Mutating a minibinder against a bacterial phosphopantetheinyl transferase domain

The target is a bacterial 4'-phosphopantetheinyl transferase domain-containing protein.

Target sequence: MIETLNLAGIEIYLTRFTPGETGRGQMEAQKSAVSRLLTAIAGEKHQLCHHDDGSPYIEGFGREISISHCKGYAAIGIGGSVRIGIDIETPRATLRRVTRKFLSEEERQRFTDDDALLTAWTMKEALYKAVGIAGIDFANGVRLPQAGSQLTEIAGTVYRVESTAIDNARLTAAVPADIIP

Starting binder sequence: MQSFLRKIANEYGSQAAIVLLLLQEIFGENPLIEEFLTEEKLERIQESDEEDDDEFEKEFEEYIKSQ

Folding the sequences together gives this model.
Amino acid sequence: MIETLNLAGIEIYLTRFTPGETGRGQMEAQKSAVSRLLTAIAGEKHQLCHHDDGSPYIEGFGREISISHCKGYAAIGIGGSVRIGIDIETPRATLRRVTRKFLSEEERQRFTDDDALLTAWTMKEALYKAVGIAGIDFANGVRLPQAGSQLTEIAGTVYRVESTAIDNARLTAAVPADIIP
Amino acid sequence: MQSFLRKIANEYGSQAAIVLLLLQEIFGENPLIEEFLTEEKLERIQESDEEDDDEFEKEFEEYIKSQ
């Protein structure tokens, strides 16, 4: 079953899947889920490609996309003509061990419990993908919105960031603000 | 290393990005991390649970010792 939702003005196709019991089975389930989303978006004969930086596109589709998956979830965000980013992730205790690598000093004081860290991680990843600047500092250059705001400015562009809960997971979208209605 | 993070995050997702950052936190900006994180290893990380993160840490520690 495929669900659709809007975050930050971006249409997102979301599906749940049963993870495989083995590593190979888990990868195959994930690939199947992404393929089903691509078929719903662009038809059975879709051709998924990747730029040199690893970011995806659908050959001939003409709209920017962002793909994210984690254990049991796959999502594809569909934008317009500008780069976007989405990220979905289930709870990960390991995030507490790497806060210095993905959060600035100020951000580490704001995002302290596991739920907040998961949300912050998905915001960083979504923004990192949307910004698309080679060499940008993940922790300090990809600045999260201040408390009470959905907006952040990175390298001269304002981005809107919006997160939502999907069961115990977090799904986040990031998009340049000039495409937000 | 920052361009490597972008490629990992884009192609292999959050699980692999988290493991990359974990190795950097523990072992610093060690250039052997990129050599260790082969395509095969990254695929294993994509398929892993968070409990396996410690195993990749141990594997990298052994990899360093063998160099």

All structures and binding effects described here are computed predictions, and none is an experimental measurement.

1. The first mutant changes L to G at position 5, in the binder's first helix, where the leucine rests against target F138. Predicted binding is essentially unchanged, and the starting sequence remains the working design. Glycine has no side chain and makes no lasting contact with the target, which suggests that the leucine's contact with F138 contributes little in this setting.

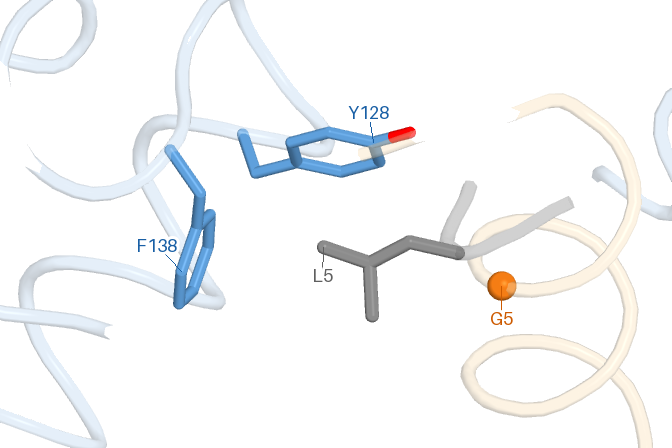
L to G at binder position 5, with the old side chain in gray, the new residue in orange, and target Y128 and F138 in blue. Each close-up shows one of several predicted models, with close polar atoms joined by dashes; a bond that most other predictions lack is treated as absent in the text.

2. The same leucine, lying against target F138, is now exchanged for its isomer: L to I at position 5. Predicted binding stays about level, so L5 is retained. Isoleucine finds no steady partner. Elsewhere, binder R6 reaches target F138, binder S14 meets target E125, and binder Q15 hydrogen bonds to the backbone of target H69, while binder E47 leaves target G23. Together with the glycine mutant, this suggests that position 5 tolerates quite different residues.

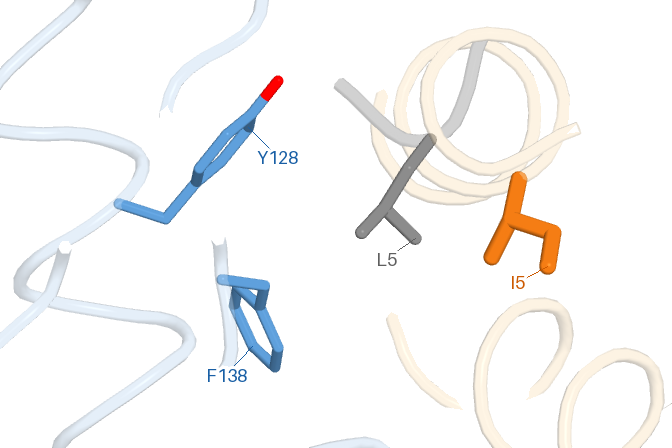
L to I at binder position 5, shown with target Y128 and F138.

3. The mutation is Q to L at position 2, in the binder's opening loop. The glutamine lies against target G135, and its backbone hydrogen bonds to target Y128. The change is expected neither to help nor to hurt, and it is not kept. Leucine preserves both contacts, and a salt bridge appears between binder E29 and target K101. A bond made through the backbone needs no particular side chain, which probably explains the tolerance.

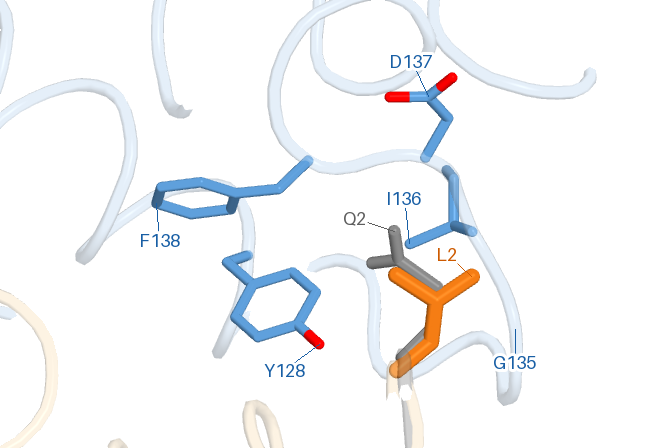
Q to L at binder position 2, shown with target Y128 and the stretch from G135 to F138.

4. This mutant changes S to D at position 3, a loop residue with no consistent contact with the target. The mutation is predicted to boost binding, and D3 enters the working design. The aspartate hydrogen bonds to the backbone of target G135, and binder R6 gains a contact with target D53. A carboxylate is a good acceptor for a backbone NH group, so the likely benefit is a new tether between the two proteins' loops.

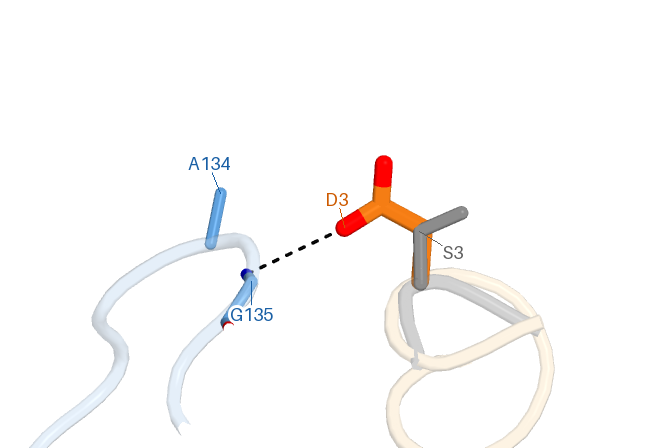
S to D at binder position 3, shown with target A134 and G135.

5. Three mutations come together: A to I at position 9, L to Q at position 21, and E to F at position 29. Binder A9, in the first helix, touches target Y128. Binder L21, in the second, nestles among target V98, K101, W121 and F138, and binder E29, in a loop, forms a salt bridge with target K101. Predicted binding is greatly reduced, and the mutant is discarded. I9 contacts target E125, Y128, K129 and F138; Q21 keeps the leucine's neighbors except F138; and F29 has no steady partner. Binder L5 loses its contact with target Y128 and binder R6 its hydrogen bonds to that residue, although binder R6, N10 and S14 gain other contacts. A polar amide in a largely hydrophobic patch is a plausible cause, as is the broken salt bridge, but this mutant cannot separate the effects.

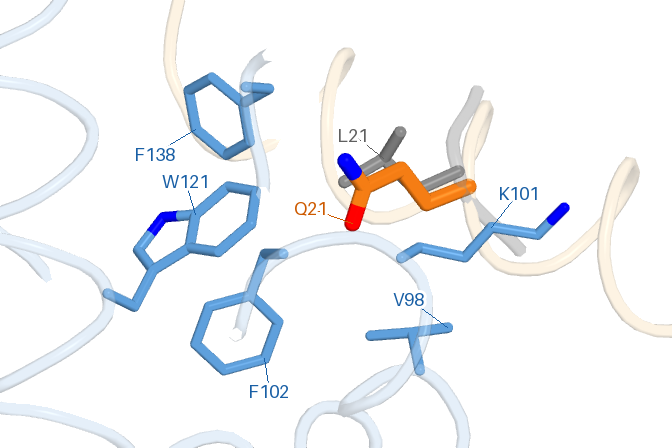
L to Q at binder position 21, shown with target V98, K101, F102, W121 and F138.

6. The mutation is K to A at position 7, where the first helix's lysine only grazes target D52 and D53. It is predicted to diminish binding, so K7 stays. Alanine just brushes target D53. Binder R6 loses its hydrogen bond to the backbone of target Y128, and binder E11 and L21 part from target G54 and F138, respectively. Opposite charges attract without close packing, so the lysine may be useful beside these aspartates despite its slight contact.

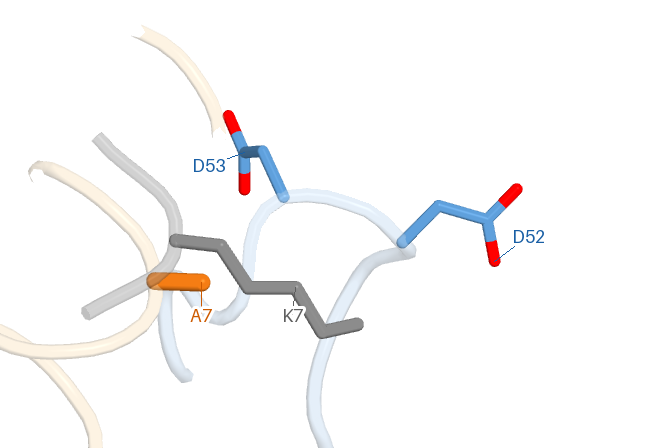
K to A at binder position 7, shown with target D52 and D53.

7. This mutant combines A to I at position 9, E to L at position 11, and E to Q at position 47. In the binder's first helix, A9 touches target Y128 and E11 touches target G54; in the fourth, E47 lies against target G23, Q26 and M27. Predicted binding is improved, and all three mutations join the working design. I9 fits against target E125, Y128, K129 and F138, L11 covers target H50 and G54, and Q47 retains target G23 and M27. Binder K7 settles onto target D53 and binder S14 hydrogen bonds to target E125, while the backbone of binder R6 loses its bond to target Y128. Fuller nonpolar packing may contribute, as may removing a negative charge near the target's acidic loop, but no single mutation can be credited. Because I9 also appears in mutant 5, the loss there more likely involves Q21, F29 or both.

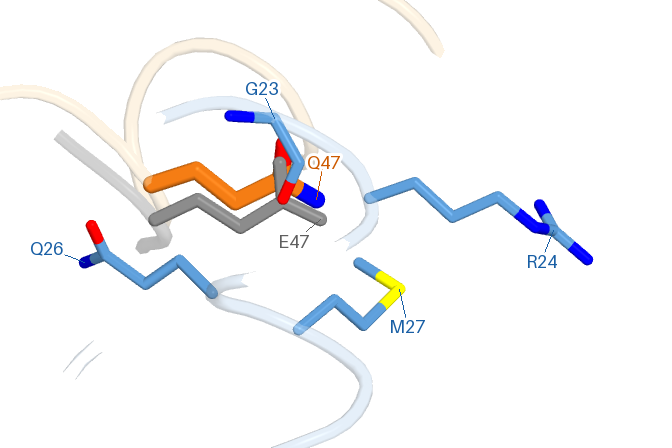
E to Q at binder position 47, shown with target G23, R24, Q26 and M27.

8. The mutation is S to R at position 14, in the second helix. The serine sits against target W121 and hydrogen bonds to target D87, E89, W121 and E125. The change is expected to hurt, and S14 is kept. Arginine still touches target W121, forms a salt bridge with E89 and bonds to the backbone of T90, but it gives up the serine's bonds to D87, W121 and E125 and lies against the positively charged R92. Binder D3 also loses its bond to target G135, while binder Q2 and Q15 gain contacts. The site seems to suit a small hydroxyl group, and the new salt bridge probably cannot repay the lost network and the charge repulsion.

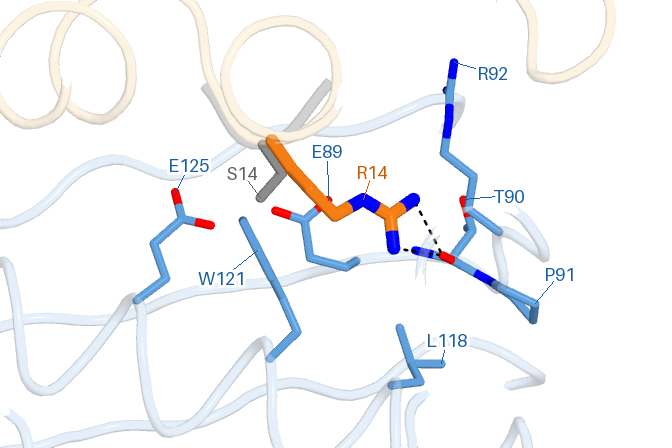
S to R at binder position 14, shown with target residues including E89, T90, R92, W121 and E125.

9. This mutant changes D to V at position 53 of the binder, in its fifth helix, where the aspartate hydrogen bonds to target T94. The mutation is expected to help, and V53 is carried forward. Valine only skims target T94 and R97. Binder E50, however, now rests on T94 and bonds to its backbone, while binder I18 loses contact with that threonine. The valine's own contacts do not explain the gain; removing an acid from a strongly acidic helix may let E50 settle more favorably.

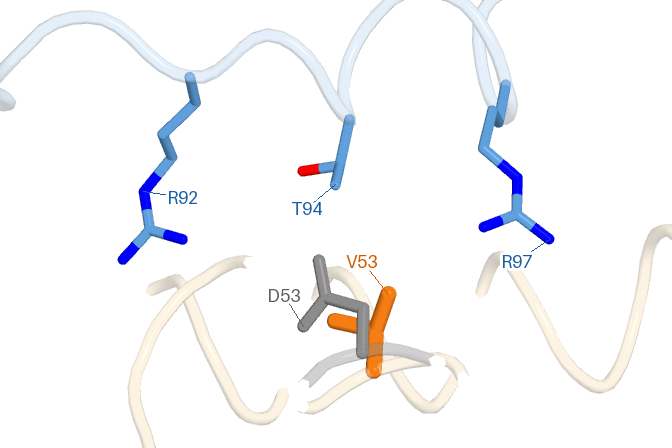
D to V at binder position 53, shown with target R92, T94 and R97.

10. The mutation is L to M at position 11, where the first helix's leucine lies over target H50 and G54. Predicted binding is about the same, and the working design keeps L11. Methionine touches the same residues, though binder K7 loses its packing against target D53. Either of these similarly sized nonpolar side chains appears able to cover the patch.

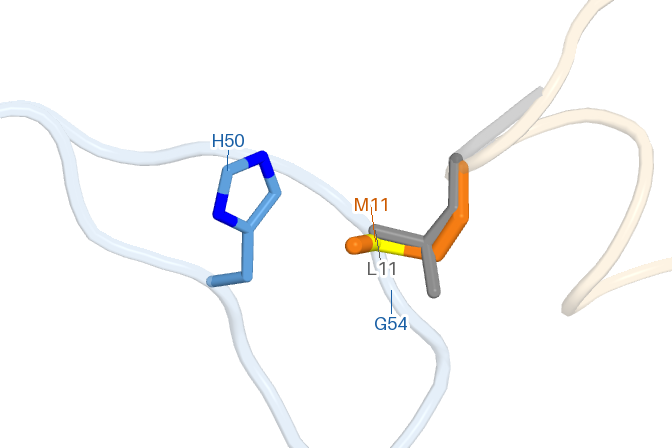
L to M at binder position 11, shown with target H50 and G54.

11. Here the mutations are L to M at position 20, Q to M at position 24, and Q to A at position 46. In the binder's second helix, L20 has no regular target partner and Q24 grazes target K101; in the fourth, Q46 touches target M27. The combination leaves predicted binding largely unchanged and is not adopted. M24 leans on target K101, while M20 and A46 make no lasting contact. Binder Q2 and E50 gain contacts with target F138 and A93, respectively, but binder L5 leaves target Y128 and binder E29 loses its salt bridge to K101. These gains and losses may cancel, or each may be minor.

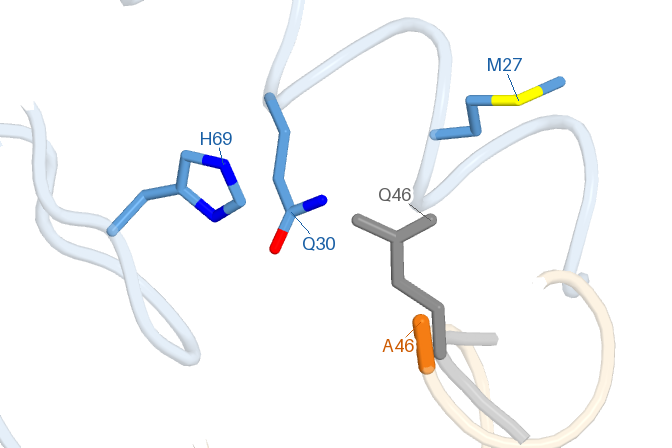
Q to A at binder position 46, shown with target M27, Q30 and H69.

12. This mutant reverses a charge in the second helix: E to R at position 25. The glutamate forms a salt bridge with target R100 and lies along target K101. Predicted binding holds roughly steady, and E25 remains. Arginine keeps the K101 contact and hydrogen bonds to the backbone of target R97, close to that residue's positive charge. The new bond may offset the cost, or water may screen the charges enough that neither pairing matters much.

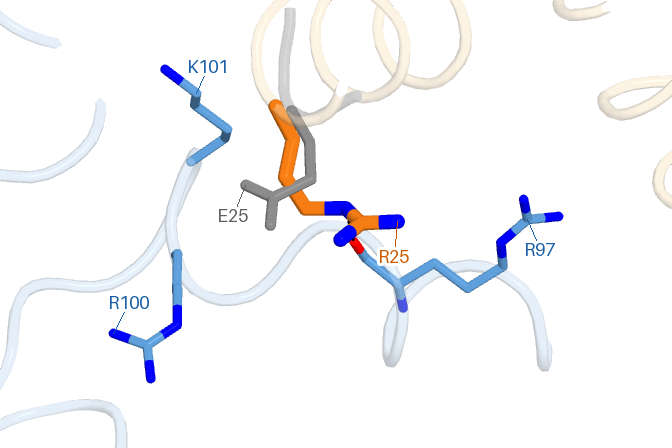
E to R at binder position 25, shown with target R97, R100 and K101.

13. Q to A at position 46 now appears alone, shortening the fourth-helix side chain that touches target M27. No appreciable change in binding is predicted, and Q46 stays. Alanine makes no steady contact, while binder E50 adds a hydrogen bond to target T94. The glutamine's contact with M27 therefore looks dispensable, in agreement with mutant 11.

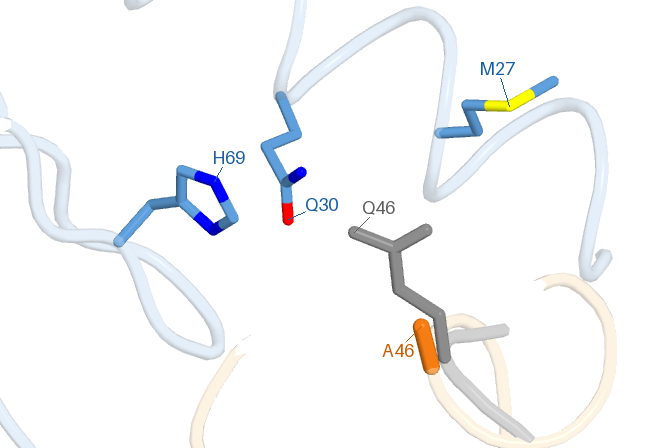
Q to A at binder position 46 as a single mutation, shown with target M27, Q30 and H69.

14. This mutant joins Q to M at position 24, Q to A at position 46, and E to V at position 57. Binder Q24 brushes target K101, binder Q46 touches target M27, and binder E57, in the fifth helix, forms a salt bridge with target R97. Predicted binding is effectively unchanged, so the working design stands. M24 only skims K101, and A46 and V57 have no stable partners. Binder E29 loses its bridge to K101, binder I18 regains target T94, and binder E50 trades packing against T94 for a hydrogen bond. The E57 salt bridge seems nonessential, perhaps because binder D54 also pairs with R97.

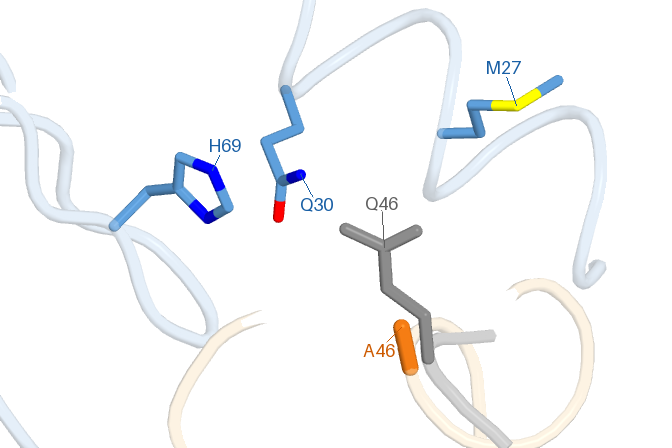
Q to A at binder position 46, one of this mutant's three mutations, shown with target M27, Q30 and H69.

15. The mutations are L to S at position 11, L to F at position 22, and E to R at position 57. Binder L11 covers target H50 and G54, binder L22 in the second helix meets target R97 and V98, and binder E57 pairs with R97. The set is expected to be about neutral and is not kept. S11 barely reaches G54, F22 preserves the leucine's contacts, and R57 has no consistent partner, while binder E50 gains a hydrogen bond to target T94. Position 57 again appears tolerant. Packing at position 11 may also be optional, unless another mutation masks its loss.

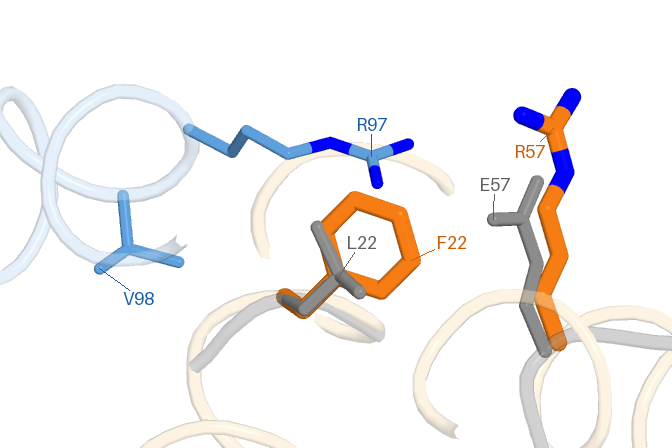
L to F at binder position 22 and E to R at position 57, shown with target R97 and V98.

The best design overall is mutant 9, whose predicted binding is greatly improved over the start and whose interface is modelled with confidence. It carries S to D at position 3, A to I at position 9, E to L at position 11, E to Q at position 47, and D to V at position 53.

Final binder sequence: MQDFLRKIINLYGSQAAIVLLLLQEIFGENPLIEEFLTEEKLERIQQSDEEDVDEFEKEFEEYIKSQ

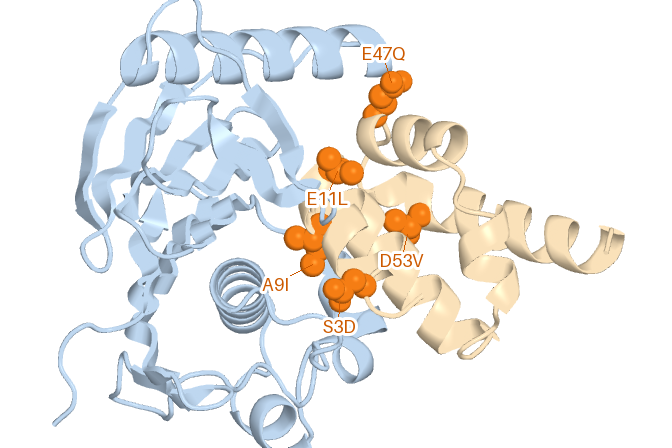
The whole final complex, with the target in pale blue, the binder in pale orange, and side chains that differ from the start as orange spheres.

Against this target, the predictions favor a hydrophobic face on the binder's second helix, with A17, I18, L21 and L22 covering the patch around target L95, V98 and W121. Beside it, they favor a small hydrogen-bonding residue at position 14, facing target E89, W121 and E125. Toward the binder's N terminus, the favored arrangement has an aspartate at position 3 for the backbone of target G135, a positive charge at position 7 near target D52 and D53, and backbone-binding R6 and N10, neither of which is tested by mutation. Nonpolar residues at positions 9 and 11 and a neutral amide at 47 are favored as a group, and valine is preferred to aspartate at binder position 53.

Binder positions 2, 5, 25 and 46 tolerate the substitutions tried, as does 11, and so do 20, 22, 24 and 57 within combined mutants. The predictions argue against a bulky positive residue at position 14, against trimming K7 to alanine, and against making position 21 polar while replacing the acid at position 29 with an aromatic ring.